The surface our nanobody covers is a mostly helical patch with an adjoining loop, where hydrophobic side chains lie among charged and polar ones. It belongs to Tai4, a type VI secretion system amidase immunity protein from Enterobacterales.

Here is the target: MKIRLLILMLLITSQSWGRQQTPREQAKQMAEAACLFQYEVINSRFTLGFPEEKAIQTSTIILTNYLEKNKKIAGDKFLSSIQRNIISQLRELEVNKEAVQQLKSPPLDFKDKFLSSCNGMKTEQLEAMHVFD

And here is the starting nanobody: EVQLVESGGGLVQPGGSLTLSCAASGSTIKDDLTAWYRQAPGKKRELVAGILLDDDTFYADSVKGRFTISRDNAKNSVYLQMNSLRAEDTAVYYCAVYDLYGPDLAHWGQGTLVTVSS

Modelled complex:
């Protein structure tokens, strides 16, 4: 399976975000945090081989460090939402043998391509949701 | 600048024990995730055990109850105690450090060979 198809499949299973009004700059910050967390969970679970609980725990530590280092604030509803989304995604992904096999040995540029595509897509989603509020 | 040196590999009979060590420089192990991986000839590298903050540990199913990972922060070192060794444990064992606070690249040691021979 081509890496572009794998990234698209991972991004299509993403869930919607909260209803708080979000200017474009805040939408970018929220998208970056959500995409980093999603990438780190997938990488920890499937590339690094960690058990599901440890993959989520490790990725939560990385997300928390990222937010503090960049002096960004994320609400509890946002954090809970991305945690719920990733659990559902892992459950669907684990039954897709082709995707799992690809993620065990991803291309070297997988992280950069995933984050770039995810950041763009989630920024548009978050901005569109808040346009009508 | 991060350097990892594994040691403690060797030849052992089935049912025997070995202790592997991973000494780090250029990194503070207590602030990172450290894991042991192994690679048998003709096989892909696989996770063996990992240790997180506050000595939170996890293991591959194939080694649970036989292997124990531990950390000595004063020596900036991580250990893998391997008991009840089996022929299928024969592999090159690597330690890796994953930086939870900086670059997300894992740093790897050169590996140490463990041979379990009947």

Every structure and outcome I describe comes from computation, not from experiment. Numbering runs sequentially along each chain, without an antibody scheme, and every swap is in the binder.

At the start, the binder's framework meets the target's loop at Leu48 and Phe50, CDR1 touches Phe50 and Thr58, and CDR2 reaches from Phe50 to Gln57. CDR3 covers the target's Ile61, Ile62 and Asn65 and extends to Glu40 and Lys111.

What glutamine in place of Phe58 does, basically, is sharply reduce predicted binding. This CDR2 ring rests against the target's Phe50, Pro51 and Lys54, and without it no reliable pose emerges. A polar amide is presumably a poor match for that greasy spot.

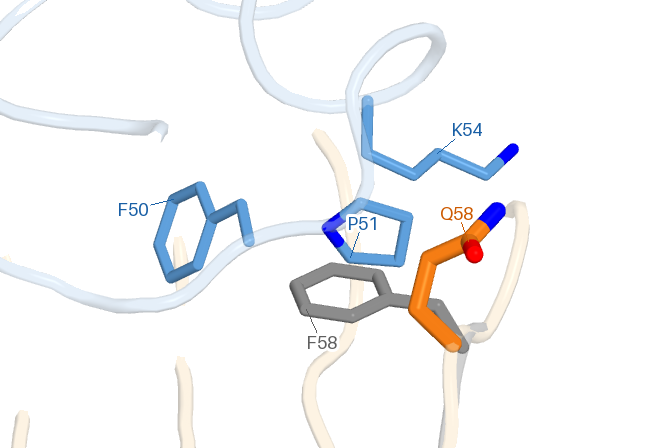
Glutamine (orange) in place of Phe58 (gray), laid onto the earlier pose, with the target's Phe50, Pro51 and Lys54 in blue. In every panel, a dashed line is a polar contact in that particular model; some don't hold up in repeat predictions, and the text doesn't count them.

Consider threonine in place of Leu52, asparagine in place of Tyr101 and tryptophan in place of Asp104, which together are expected to worsen binding greatly. In CDR2, Leu52 only grazes the target, while in CDR3, Tyr101 lies against its Asn65 and Asp104 forms a salt bridge with its Lys111. The variant can't be placed with confidence, and I can't blame any single swap.

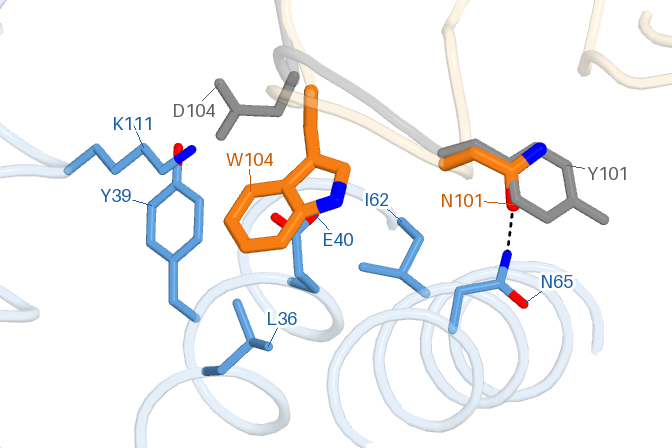
Tryptophan in place of Asp104 and asparagine in place of Tyr101, with the target's Glu40, Asn65 and Lys111.

Relative to the best design so far, still the start, threonine in place of Tyr101 is predicted to bind about the same. The ring leans on the target's Asn65, which threonine hardly reaches, so that packing seems to contribute little here. Tyrosine stays.

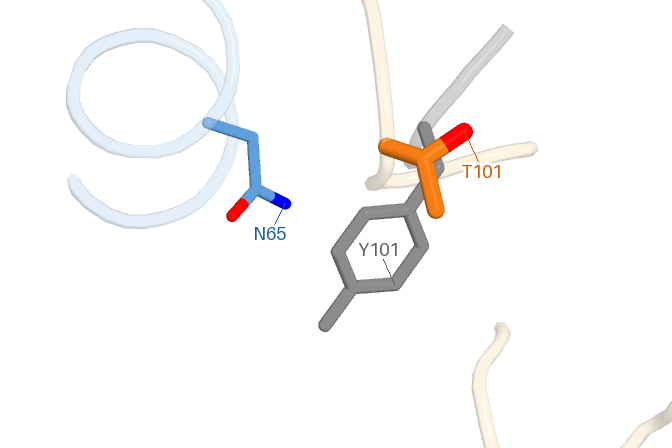
Threonine in place of Tyr101, with the target's Asn65.

The variant with glutamine in place of Asp56 and leucine in place of Tyr101 shows much poorer predicted binding. Asp56, in CDR2, makes a salt bridge to the target's Lys54 and a hydrogen bond to its Gln57. Losing the charge may be costly, but with two swaps and no dependable pose, that is a guess.

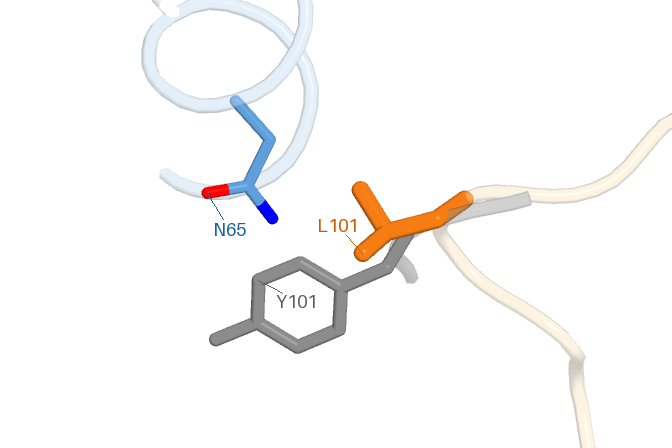
Leucine in place of Tyr101, laid onto the earlier pose, with the target's Asn65.

If I had to sum up lysine in place of Tyr98 plus tryptophan in place of Tyr101 in a word, the prediction would be worse. Tyr98, in CDR3, hydrogen-bonds to the target's Glu40 and sits against its Leu48 and Ile62. Those hydrophobic neighbors may disfavor a charge, though the new pose is uncertain and the tryptophan could also be responsible.

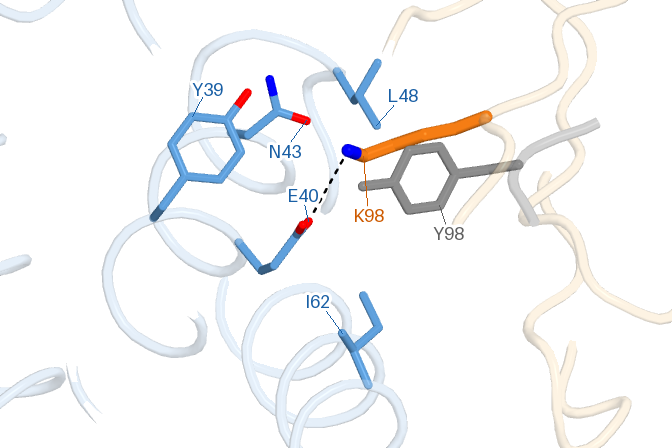
Lysine in place of Tyr98, with the target's Glu40, Leu48 and Ile62.

Looking at glycine in place of Phe58, the computed verdict is strongly unfavorable. Glycine has no side chain to offer the target's Phe50, Pro51 and Lys54, and no convincing pose appears. Taken with the glutamine result, this suggests that the ring's packing matters.

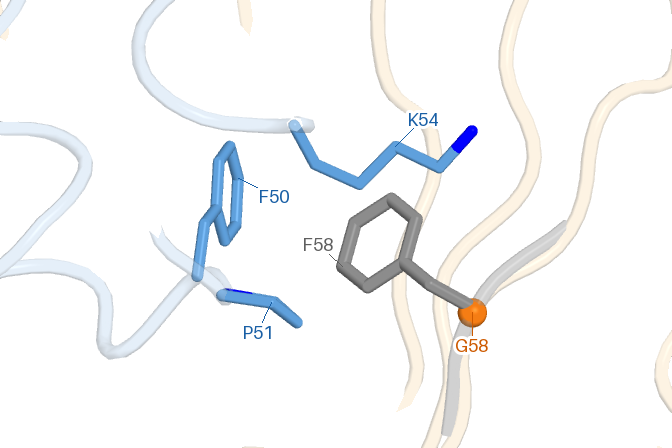
Glycine in place of Phe58, laid onto the earlier pose, with the target's Phe50, Pro51 and Lys54.

What phenylalanine in place of Tyr98 does is boost predicted binding. Removing the hydroxyl ends the hydrogen bond to the target's Glu40, and the ring keeps Leu48 while trading Ile62 for Phe50. The binder's Asp104 also stops packing against the target's Lys111, though their salt bridge holds. A snugger hydrophobic fit at the loop may outweigh these losses, and we carry Phe98 forward.

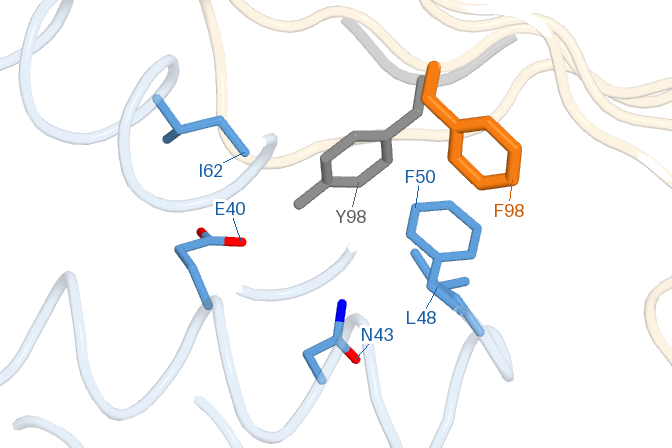
Phenylalanine in place of Tyr98, with the target's Glu40, Leu48, Phe50 and Ile62.

Consider isoleucine in place of Leu100, which is predicted to weaken binding severely. This CDR3 leucine nestles against the target's Ile61 and Ile62, and its backbone hydrogen-bonds to Asn65. Isoleucine is just as greasy but branches closer to the backbone, so I suspect shape, although there is no trustworthy pose to check.

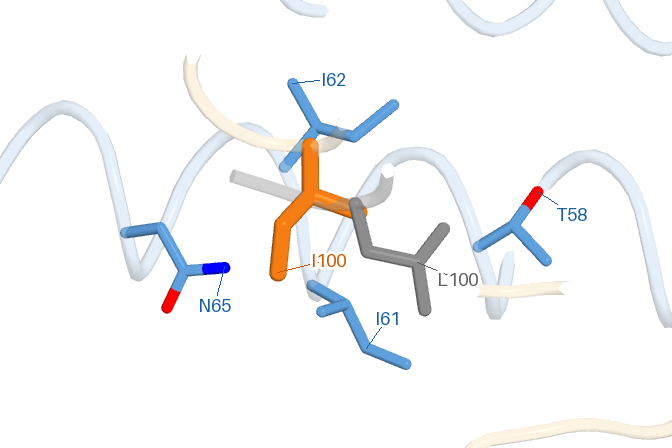
Isoleucine in place of Leu100, with the target's Ile61, Ile62 and Asn65.

Relative to the best design so far, tyrosine in place of Leu100 is expected to bind far worse. Again the binder finds no clear seat. A long ring with a polar tip may sit badly where leucine meets the target's two isoleucines.

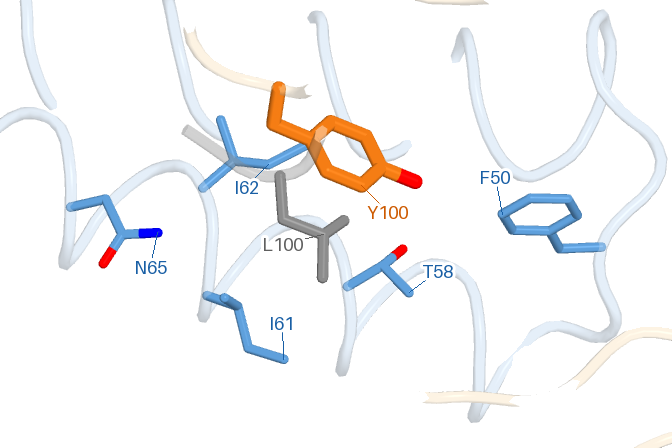
Tyrosine in place of Leu100, laid onto the earlier pose, with the target's Thr58, Ile61 and Ile62.

The variant with isoleucine in place of Leu100 and tyrosine in place of Asp104 shows far poorer modelled binding. Tyrosine can't reproduce the aspartate's salt bridge to the target's Lys111, and the pose is unresolved. Since isoleucine alone already does badly, we learn only that tyrosine doesn't rescue it.

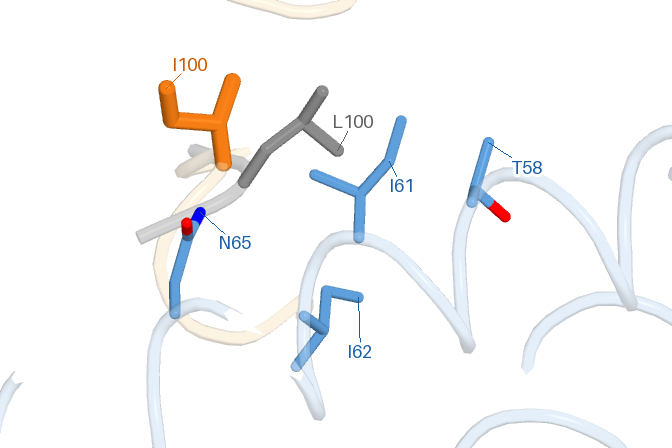
Isoleucine in place of Leu100, with the target's Thr58, Ile61, Ile62 and Asn65.

Summed up in a word, the prediction for phenylalanine in place of Leu52 is better. In the best design so far, leucine rests only on the target's Thr58, whereas the ring spans Lys54, Gln57, Thr58 and Ile61. The binder's Leu100 now reaches Thr58 too. That broader coverage plausibly pays for two lost links, from the binder's Asp56 to Gln57 and from its Asp104 to Lys111. We keep Phe52 alongside Phe98.

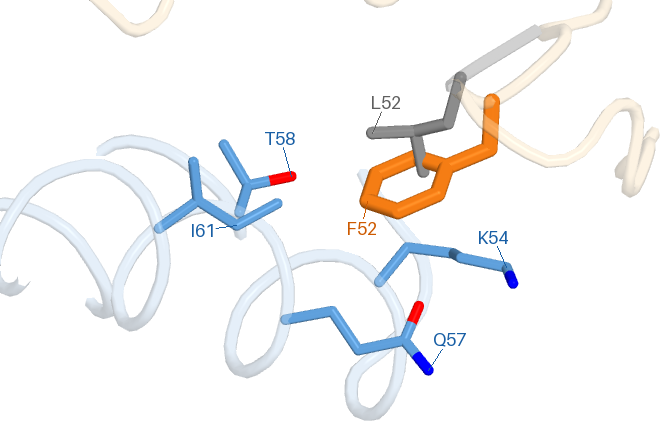
Phenylalanine in place of Leu52, with the target's Lys54, Gln57, Thr58 and Ile61.

Looking at phenylalanine in place of Leu100 with glutamine in place of Leu105, the predicted verdict is very unfavorable. The ring still covers the target's Thr58, Ile61 and Ile62, but the backbone hydrogen bond to Asn65 disappears. Glutamine loses the faint contacts of Leu105 in CDR3, and the binder's Phe52 lets go of Ile61. A new hydrogen bond from the binder's Lys44 to the target's Ser105 apparently can't compensate.

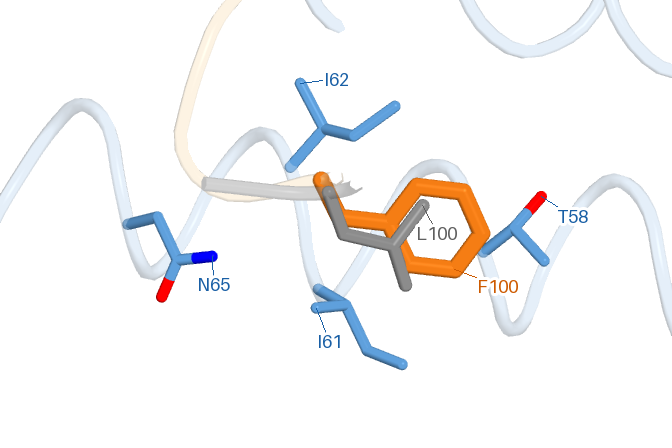
Phenylalanine in place of Leu100, with the target's Thr58, Ile61, Ile62 and Asn65.

What leucine in place of Phe98 does, basically, is reduce expected binding. The ring presses on the target's Leu48 and Phe50, while leucine merely brushes Leu48, Thr58 and Ile62. The binder's Leu100 also loses its hold on Thr58. Leucine is probably too small for this space.

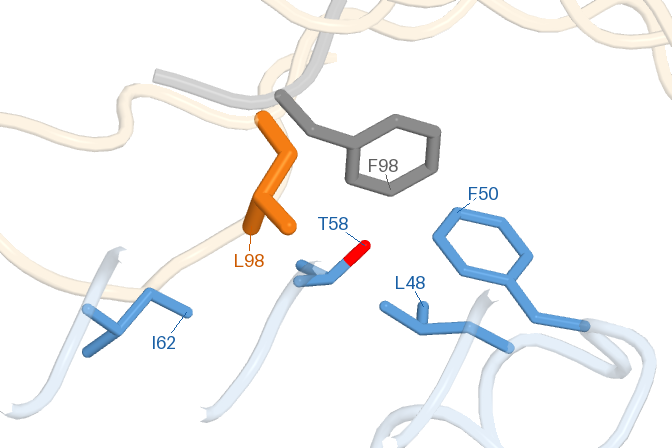
Leucine in place of Phe98, with the target's Leu48, Phe50, Thr58 and Ile62.

Consider phenylalanine in place of Leu100 with tyrosine in place of Gly102, a pair predicted to improve binding. This time Phe100 keeps the backbone hydrogen bond to the target's Asn65 and packs against Thr58 and Ile62, giving up Ile61. In CDR3, Gly102 has no lasting contact and Tyr102 only skims the target's Lys69, but neighboring Tyr101 now packs against that lysine and makes a backbone hydrogen bond to it. The binder's Leu47 also meets the target's Gly49. CDR3 may be settling differently, though neither swap can claim the credit alone. Both go forward.

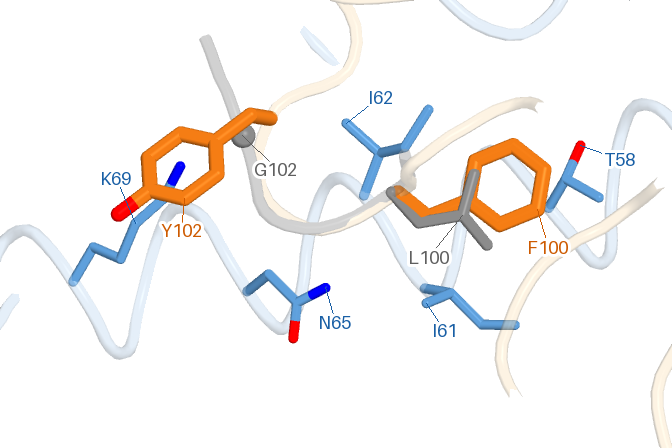
Phenylalanine in place of Leu100 and tyrosine in place of Gly102, with the target's Thr58, Ile62, Asn65 and Lys69.

Relative to that design, a variant with proline in place of Leu53, tyrosine in place of Phe98 and leucine in place of Phe100 is predicted to bind better. Tyr98 hydrogen-bonds to the target's Glu40 and Asn43, keeps Leu48 and exchanges Phe50 for Thr58. Leu100 trades the target's Thr58 for Ile61. Position 53, in CDR2, makes no steady contact either way, so the contacts don't explain any part proline plays.

Elsewhere, the binder's Leu33 gains packing on the target's Thr58, its Tyr102 settles onto Lys69, and its Asp56 regains Gln57. Its Leu47 leaves Gly49, and a salt bridge from its Asp104 to Lys111, which comes and goes between designs, drops out. All three swaps are kept.

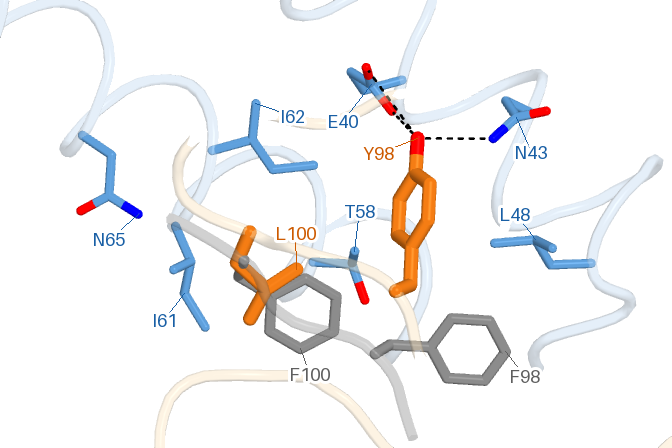
Leucine in place of Phe100 and tyrosine in place of Phe98, with the target's Glu40, Asn43, Leu48, Ile61 and Ile62.

The variant with phenylalanine in place of Tyr98 and isoleucine in place of Tyr102 shows poorer predicted binding. Phe98 returns to the target's Phe50 but forfeits the hydrogen bonds to Glu40 and Asn43. Neither Ile102 nor Tyr101 holds the target's Lys69, and the binder's Pro103 loses a backbone hydrogen bond to Lys111, even as Asp104 re-engages that lysine. Phe98 helps in an earlier setting, so either its value depends on context or the cost lies with isoleucine.

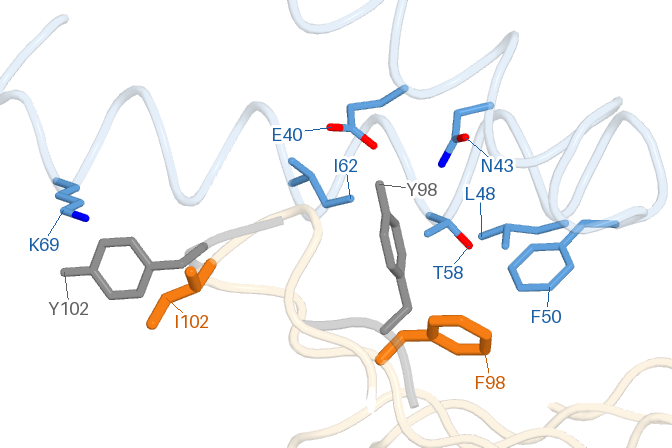
Phenylalanine in place of Tyr98 and isoleucine in place of Tyr102, with the target's Glu40, Asn43, Phe50 and Lys69.

The best design overall, then, differs from the start by Phe52, Pro53 and Tyr102. It is predicted to bind far better, through a confidently modelled interface.

Here is its sequence: EVQLVESGGGLVQPGGSLTLSCAASGSTIKDDLTAWYRQAPGKKRELVAGIFPDDDTFYADSVKGRFTISRDNAKNSVYLQMNSLRAEDTAVYYCAVYDLYYPDLAHWGQGTLVTVSS

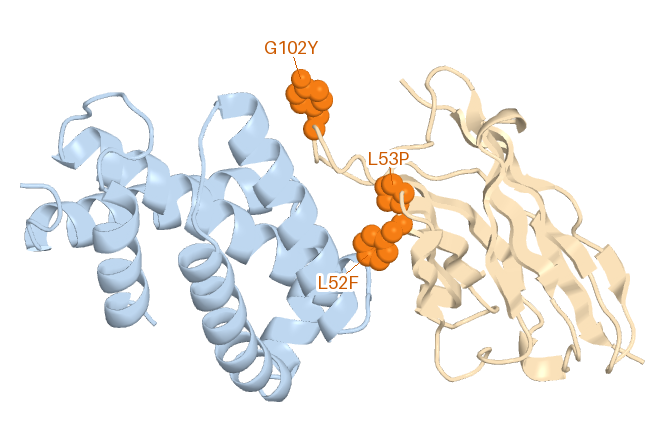
The whole final complex, with the target pale blue, the binder pale orange and the side chains that differ from the start as orange spheres.

So what does Tai4 want from a binder? The predictions favor aromatic rings in CDR2, with Phe58 against the target's Phe50 and Pro51, and Phe52 across the helix from Lys54 to Ile61. Beside them, the binder's Asp56 pairs with Lys54, though it is never tested alone. In CDR3 they favor a ring at 98 against the target's Leu48, and leucine at 100, or phenylalanine in some company, with its backbone bonded to the target's Asn65. The best design also sets tyrosines at 101 and 102 against the target's Lys69.

The predictions discourage glutamine or glycine at binder position 58, leucine at 98, and isoleucine or tyrosine at 100. On this surface, a hydrophobic side chain seems to need a matching shape as well.